# Designing a nanobody against a Sphingobium DUF4214 protein

The target is a DUF4214 domain-containing protein from Sphingobium, and the sequence used may be just one domain of it. The site is largely helical, combining aromatic side chains (Y12, F16, Y27, Y28, F45), a stretch of small residues (A22, G23, G24) and several charges (R18, D21, E30, E49, E50).

Target sequence: MMTTETIVTELYLAFFGRVPDAGGLAYYSEQLKITGSIEQIVQSFLHSEEFRGRYLPVSELGPDHD

Starting nanobody: QVQLQESGGGLVQPGGSLRLSCAASGFTISNYVMGWFRQAPGKEREFVAASSSSGNVTNYADSVKGRFTISTDNAKNTVYLQMNSLNSGDTAVYYCAAMLDPASPWDEAKSYHYWGQGTQVTVSS

Co-folded model of the target and the binder:
Amino acid sequence: MMTTETIVTELYLAFFGRVPDAGGLAYYSEQLKITGSIEQIVQSFLHSEEFRGRYLPVSELGPDHD
Amino acid sequence: QVQLQESGGGLVQPGGSLRLSCAASGFTISNYVMGWFRQAPGKEREFVAASSSSGNVTNYADSVKGRFTISTDNAKNTVYLQMNSLNSGDTAVYYCAAMLDPASPWDEAKSYHYWGQGTQVTVSS
């Protein structure tokens, strides 16, 4: 049985190509324990700036936003 | 419109304490990760601490762990930084910041969307 922390780490690797930082790991591990829902985390990641910035064409975002 | 206003900075002796406050307007902190960063003269802005809106998840830079405590008061829409056992290495301008997306790295300034103007903390004998 995978731990919540292991599941969250695998999701970060799949969506962002990186392991989570301590804050993100603790935050989403707690959310997974509370909700039991991997799907909610996936939806959060799909709509994140980091994921959309990797896969959304630059022309849709305009100039650098930071 | 969004604003973050820090207060509570000042001059303090080594070993002393200060409590910084950051009042938010134009948004509700309960929907964000709130953080503190600092910047000393001639140095890059560095991460100090961050907290989820519930206060259940916090993250601290190693240099302040055990000495600084971040907290939130959602009713006052305010985040705090209690700084104890201050030393000269803590002298800096302290900035309050808000992060829209908790998946982003909490210890990187580029993750934070809203910023305050800063408050000066000086540790001097």
């Amino acid at each position: 049985m995978m731990t919540t922390e292991t599941i969250v780490t695998e999701l970060y690797l799949a969506f962002f190509g990186r392991v989570p930082d301590a804050g993100g790991l603790a935050y989403y591990s707690e959310q997974l324990k509370i909700t039991g829902s991997i799907e909610q985390i996936v939806q959060s990641f799909l709509h994140s700036e980091e994921f959309r910035g990797r896969y959304l064409p630059v022309s849709e975002l305009g100039p650098d936003h930071d | 419109q969004v604003q973050l206003q820090e207060s509570g900075g000042g001059l303090v002796q080594p070993g002393g304490s200060l409590r910084l406050s950051c009042a938010a307007s134009g948004f509700t902190i309960s929907n964000y990760v709130m953080g503190w960063f600092r910047q000393a003269p001639g140095k890059e802005r560095e991460f100090v601490a961050a907290s989820s809106s519930s206060g259940n998840v916090t993250n601290y830079a190693d240099s302040v762990k055990g000495r600084f405590t971040i907290s939130t008061d959602n009713a006052k829409n305010t985040v705090y930084l209690q700084m104890n056992s201050l030393n000269s290495g803590d002298t800096a301008v302290y900035y309050c910041a808000a992060m829209l997306d908790p998946a982003s790295p909490w210890d990187e300034a580029k993750s934070y969307h809203y910023w305050g103007q800063g408050t000066q903390v000086t540790v001097s004998s």

Residues are numbered sequentially along each chain, not by an antibody scheme. Every structure and effect here is computed, and nothing is measured. Each step modifies the best design so far and is compared with it.

## Step 1: N59T and L100R

Problem: Are N59T and L100R together predicted to be beneficial, detrimental or neutral?

Solution: Beneficial, and both are carried forward. In CDR2, N59 only grazes target D21, A22 and G23, whereas T59 rests against G23, where a glycine may leave room for threonine's methyl group. Neither residue at CDR3 position 100 makes a steady contact. The gain cannot be assigned to either substitution alone.

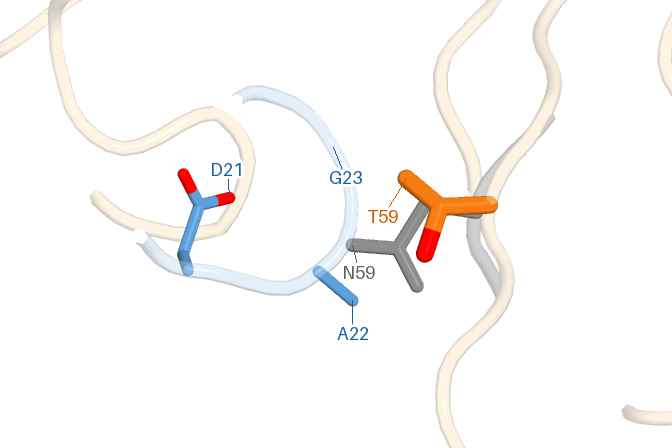
N59T near target D21, A22 and G23, with the old side chain gray, the new one orange and target residues blue. These views use one predicted model apiece and draw its polar contacts as dashes; the text counts only contacts that most of the models share.

## Step 2: S52Y and P102A

Problem: Do S52Y and P102A impair predicted binding?

Solution: Yes, and the pair is dropped. Position 52 in CDR2 still touches target Y27, position 102 in CDR3 still touches Y27 and Y28, and binder P105 gains contact with D21. These contacts do not explain the decline, though losing proline may loosen the loop.

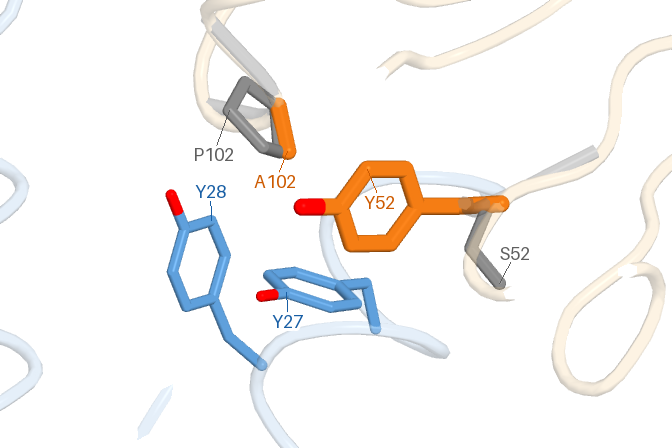
P102A and S52Y with target Y27 and Y28.

## Step 3: V57L and S104E

Problem: Is predicted binding enhanced by V57L with S104E?

Solution: No, it is greatly diminished, and the variant cannot be placed reliably on the target. V57 in CDR2 lies against target A26, Y27 and E30, while S104 in CDR3 skims R18, D21 and E50. Leucine may fit poorly, or glutamate may be repelled by the two acids. Neither is kept.

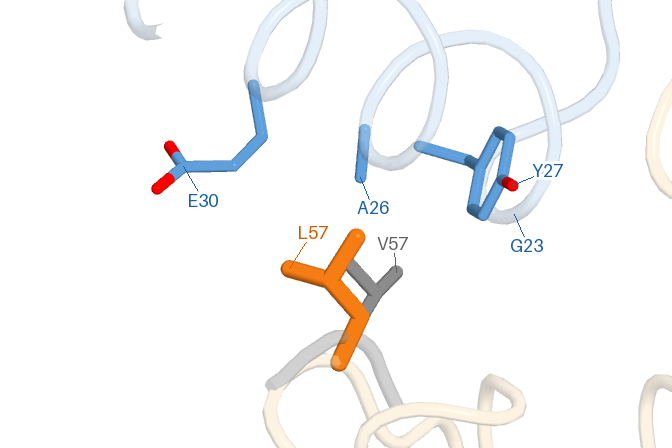
V57L with target G23, A26, Y27 and E30.

## Step 4: S104D and P105L

Problem: Is predicted binding preserved with S104D and P105L?

Solution: No, it is reduced, so both are discarded. D104 brings a negative charge close to target E50. L105 keeps proline's contact with R18 and adds D21. Binder W106 and D107 also gain contacts, but A103 loses its backbone hydrogen bond to target Y28. Repulsion is a plausible cause, since both acidic replacements of S104 occur in poorer variants, though neither is tested alone.

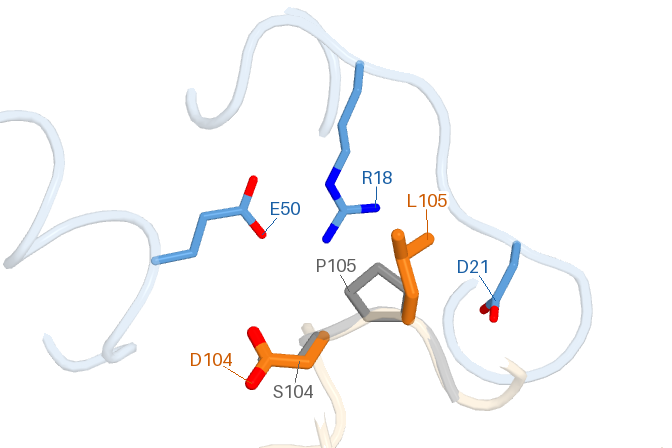
P105L and S104D with target R18, D21 and E50.

## Step 5: G55A and D107N

Problem: Which label fits the prediction for G55A with D107N: beneficial, detrimental or neutral?

Solution: Beneficial, making this the best design so far. D107 in CDR3 sits near the like charge of target D21, whereas neutral N107 lies against D21 and hydrogen-bonds to it through its backbone. In CDR2, A55 reaches target Y27, which glycine does not, although V57 loses that contact. Binder W106 also gains G24. Both charge relief and the added methyl could contribute.

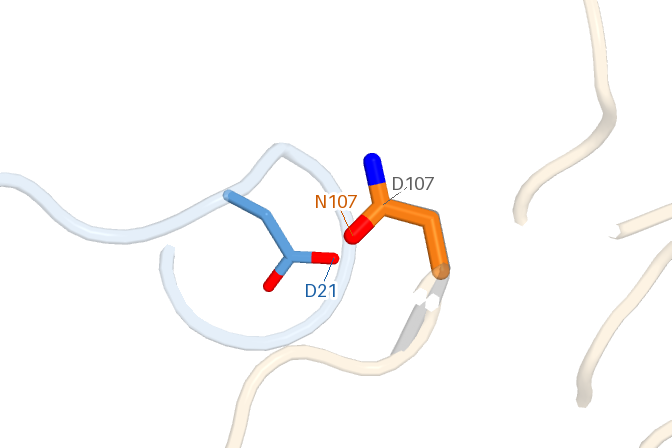
D107N beside target D21.

## Step 6: D101Q and A103V

Problem: Do D101Q and A103V weaken predicted binding?

Solution: No, it is left intact, and the best design so far stands. In CDR3, Q101 keeps aspartate's contact with target S48 and its hydrogen bond to the E49 backbone, and adds packing against E49. V103 retains the backbone bonds to Y12, R18 and Y28 and adds Y12 to alanine's aromatic neighbours F16, Y28 and F45. The extra contacts bring no net gain.

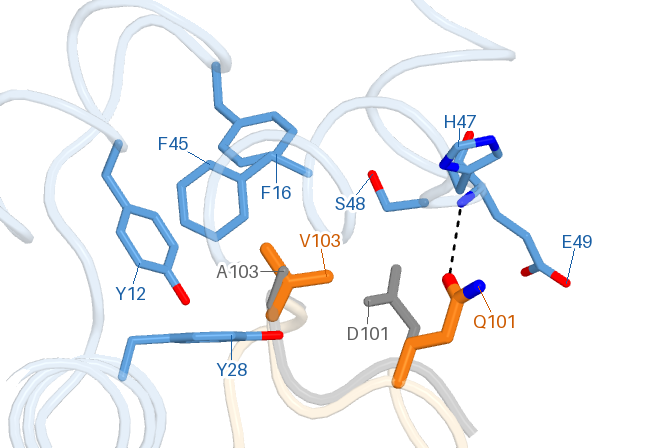
A103V and D101Q with target Y12, F16, Y28, F45, H47, S48 and E49.

## Step 7: W106R

Problem: Does W106R enhance predicted binding?

Solution: No, it falls sharply, with no dependable model of the complex, so tryptophan stays. W106 covers target G23, G24 and Y27 while its backbone bonds to D21. Glycines leave a helix surface exposed, which suits a broad, flat ring. A flexible, charged arginine probably cannot cover it in the same way.

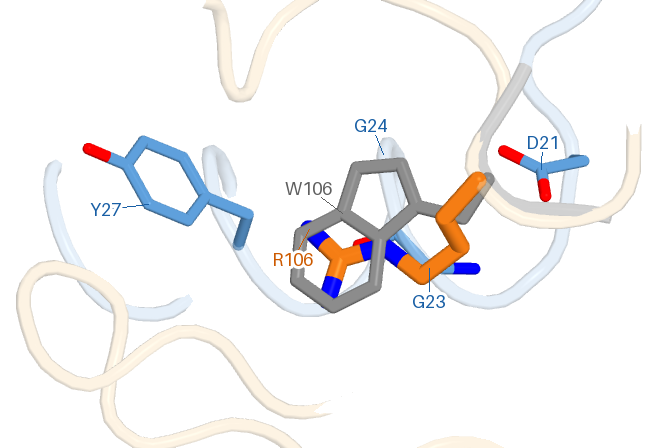
W106R laid onto the earlier design's pose, with target D21, G23, G24 and Y27.

## Step 8: D101N

Problem: Does predicted binding hold up with D101N?

Solution: No, it is reduced, and D101 remains. Asparagine still touches target S48 but trades the hydrogen bond to the E49 backbone for bonds to Y28 and S44. Binder R100 loses the salt bridge it makes with E49 in the best design so far, and N107 no longer packs against D21. Aspartate's charge may help it accept the backbone bond and position the loop.

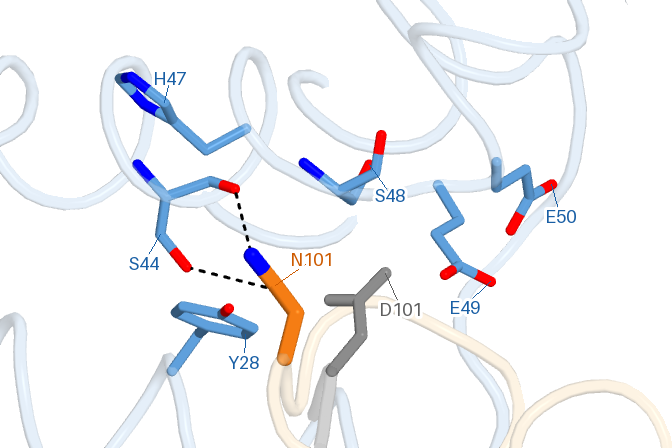
D101N with target Y28, S44, H47, S48, E49 and E50.

## Step 9: V57K and R100Y

Problem: Is the predicted effect of V57K with R100Y beneficial, detrimental or neutral?

Solution: Strongly detrimental. No trustworthy binding arrangement emerges, and both are dropped. Lysine puts a long, charged chain where valine rests on target A26, and tyrosine cannot reproduce R100's salt bridge with target E49. Either change could be responsible.

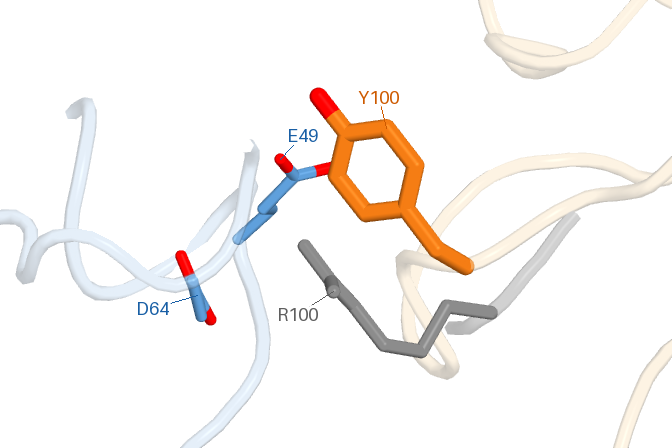
R100Y laid onto the earlier design's pose, with target E49 and D64.

## Step 10: D101Q

Problem: Does D101Q alone impair predicted binding?

Solution: Yes, and it is not kept. Glutamine touches target S48 but lacks the bond to the E49 backbone. As with asparagine, the R100 salt bridge and N107's packing against D21 disappear. Since D101Q with A103V is neutral in step 6, valine at 103 appears to offset this cost.

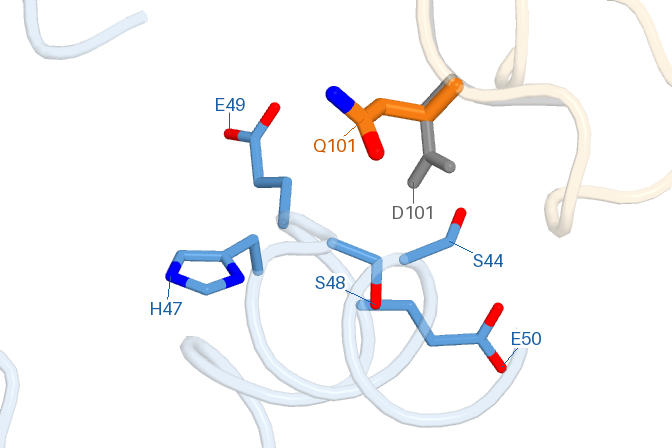
D101Q with target S44, H47, S48, E49 and E50.

## Step 11: A103T

Problem: Is predicted binding enhanced by A103T?

Solution: Yes, and this becomes the best design so far. T103 keeps the backbone bonds to target Y12 and R18, while its side chain takes over the hydrogen bond to Y28. It adds Y12 and S48 to its packing against F16, Y28 and F45. Threonine probably fills this aromatic pocket better while offering a polar partner to the tyrosine. The gain comes despite R100 losing its salt bridge and P102 its contact with Y28.

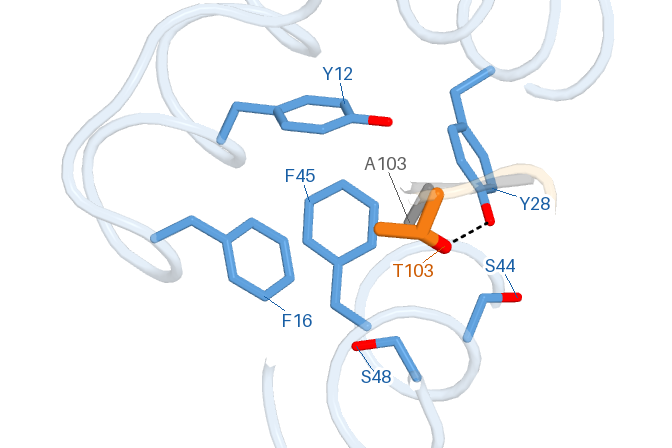
A103T with target Y12, F16, Y28, S44, F45 and S48.

## Step 12: S52N and D101T

Problem: Is predicted binding preserved with S52N and D101T?

Solution: No, it is greatly reduced, and both are rejected. N52 touches target Y27 as serine does. T101 keeps only S48, losing the packing and backbone bond with target E49. Neither removing a like charge near E49 nor small gains at binder P102 and P105 compensate. Steps 8 and 10 make D101T the likelier cause, though S52N may contribute.

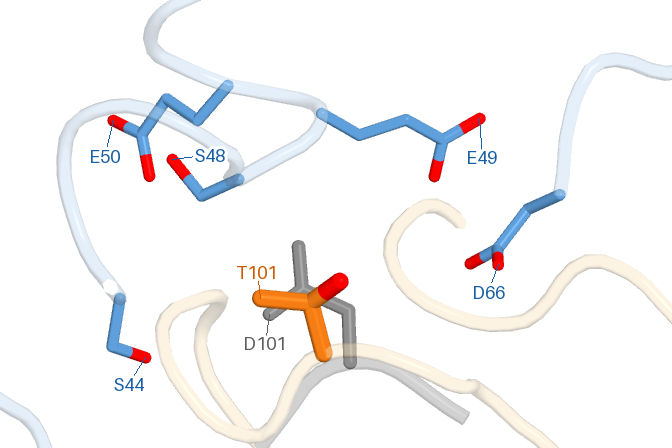
D101T with target S44, S48, E49, E50 and D66.

## Step 13: W106I

Problem: Would W106I be labelled beneficial, detrimental or neutral in the predictions?

Solution: Strongly detrimental. The binder's placement becomes uncertain, and W106 is retained. Isoleucine is hydrophobic but lacks the wide ring that spans target G23, G24 and Y27. Together with the arginine result, this suggests that the patch needs tryptophan's size and shape.

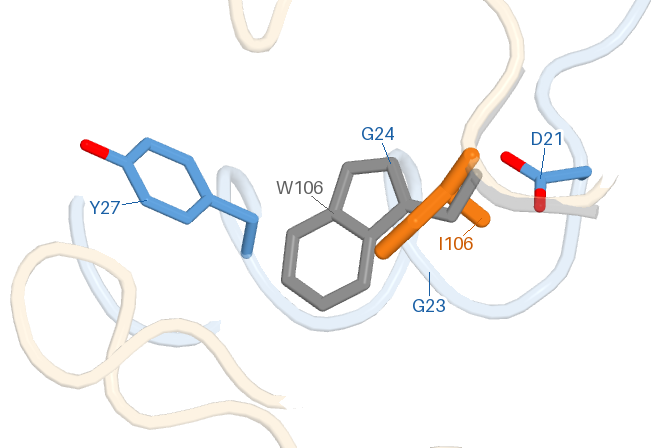
W106I laid onto the earlier design's pose, with target D21, G23, G24 and Y27.

## Step 14: T103R and N107P

Problem: Do T103R and N107P harm predicted binding?

Solution: Yes, severely, so neither is kept. R103 reaches target S44 but loses the hydrogen bonds to Y12 and Y28, and binder D101 loses its S48 contact and E49 backbone bond. P107 still touches target D21, but proline has no backbone NH to donate, and that bond vanishes. An overfilled pocket and the missing bond may both matter.

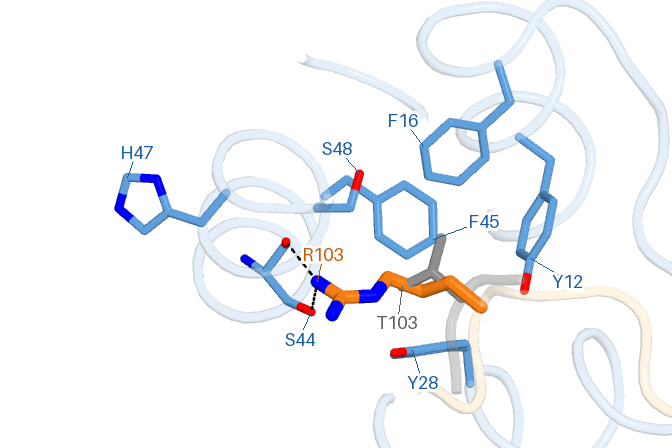
T103R with target Y12, F16, Y28, S44, F45, H47 and S48.

## Step 15: P102A

Problem: Does P102A alone strengthen predicted binding?

Solution: No, it is much diminished, and proline stays. The nanobody adopts a different pose, in which A102 leaves target Y27, touches S48 and bonds to Y28 through its backbone. Proline's ring probably both shapes CDR3 and stacks against Y27. This fits the decline in step 2, although the contacts survive in that variant.

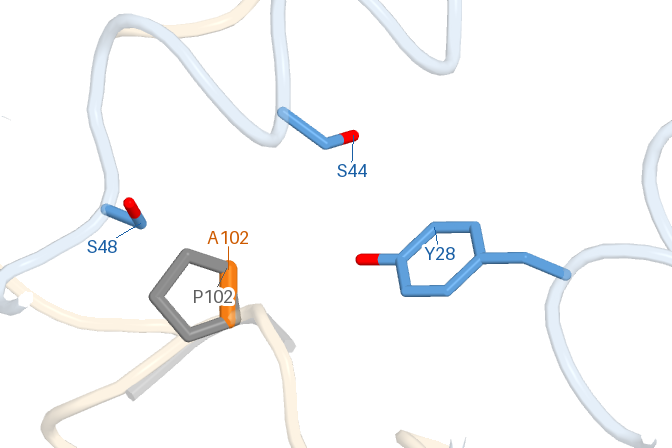
P102A with target Y28, S44 and S48, the previous binder laid onto the variant's pose.

## Step 16: V57I

Problem: Is predicted binding maintained with V57I?

Solution: Yes, essentially preserved, and without a gain the design keeps valine. Isoleucine rests on target A26 just as valine does, and binder R100 regains its salt bridge with E49. Both side chains branch near the backbone, which may suit this spot. The returning salt bridge seems to add little.

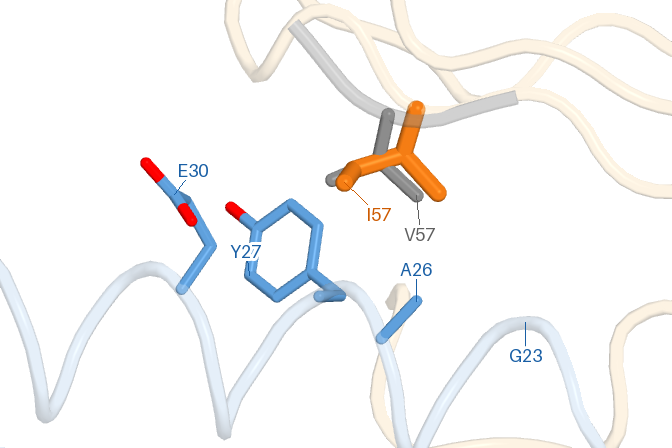
V57I with target G23, A26, Y27 and E30.

## Step 17: P105W and H113K

Problem: Are P105W and H113K expected to be beneficial, detrimental or neutral?

Solution: Neutral, and they are not carried forward. W105 keeps the contact with target R18 and extends to D21. At the end of CDR3, H113 hydrogen-bonds to target E49, whereas lysine finds no steady partner despite its positive charge. Both positions may be tolerant, or a gain and a loss may cancel.

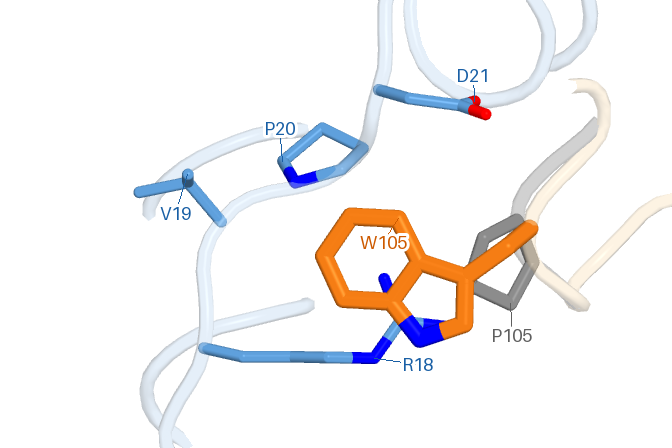
P105W with target R18, V19, P20 and D21.

## Step 18: T103G and P105I

Problem: Do T103G and P105I impair predicted binding?

Solution: Yes, heavily, and both are discarded. G103 keeps the backbone bonds to target Y12 and R18 but gives up all pocket packing and the bond to Y28. I105 touches R18 and D21, while binder D101 loses its E49 backbone bond and N107 its packing on D21. The emptied pocket is the likelier cause, as position 105 accepts even tryptophan in step 17.

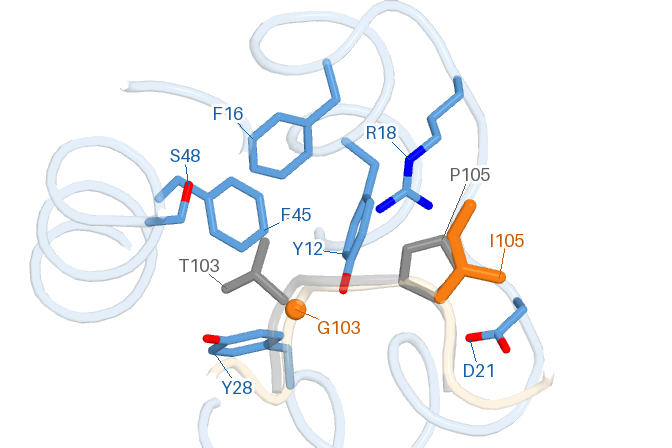
T103G and P105I with target Y12, F16, R18, D21, Y28, F45 and S48.

## Step 19: P102Y and W106R

Problem: Is predicted binding enhanced by P102Y with W106R?

Solution: No, it drops steeply, with no credible placement on the target, and the pair is dropped. It removes two rings that lie against target Y27. W106R alone has a similar effect in step 7, so little can be inferred about tyrosine at 102.

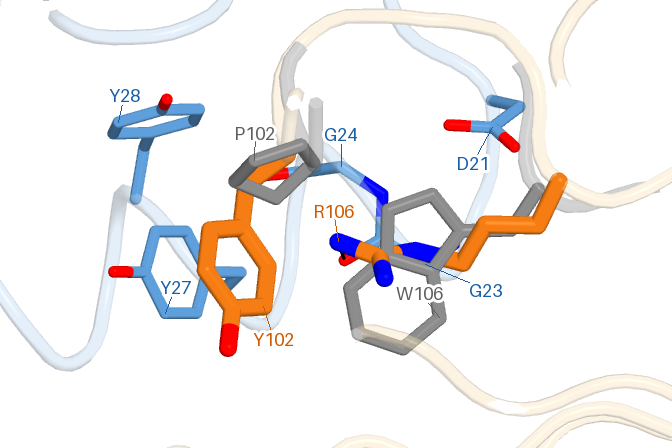
W106R and P102Y with target D21, G23, G24, Y27 and Y28.

## The final design

The overall best is the design from step 11, carrying G55A, N59T, L100R, A103T and D107N. It is predicted to bind far better than the starting nanobody, with a confidently modelled interface.

Final sequence: QVQLQESGGGLVQPGGSLRLSCAASGFTISNYVMGWFRQAPGKEREFVAASSSSANVTTYADSVKGRFTISTDNAKNTVYLQMNSLNSGDTAVYYCAAMRDPTSPWNEAKSYHYWGQGTQVTVSS

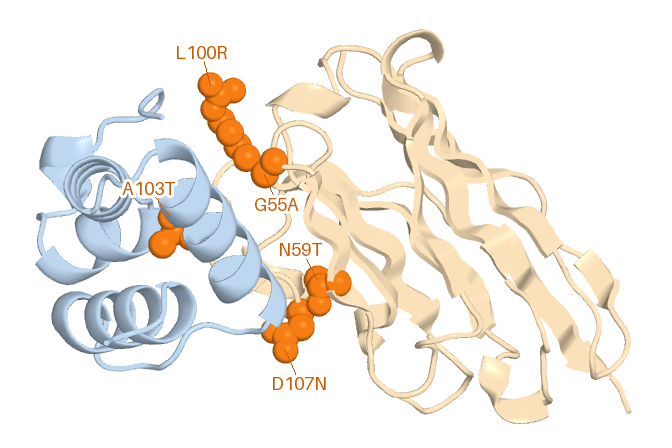
The whole final complex, with the target pale blue, the binder pale orange and side chains that differ from the start as orange spheres.

## What the target wants from a binder

The predictions favor an interface carried by CDR3. Position 103 needs a small side chain in the pocket formed by target Y12, F16, Y28 and F45, and threonine does best among those tried. Tryptophan at 106 covers target G23, G24 and Y27, proline at 102 appears to hold the loop's shape, and aspartate at 101 bonds to the E49 backbone despite the nearby like charge.

Around this core, the models favor neutral asparagine at 107 beside target D21 and compact CDR2 residues along the helix: S52, A55, T59, and valine or isoleucine at 57. Support for A55, T59, N107 and R100 comes from paired substitutions. Positions 105 and 113 look more permissive.

The predictions argue against replacing binder D101, P102 or W106 and, less certainly, against glycine or arginine at 103, acids at 104, proline at 107, and leucine or lysine at 57.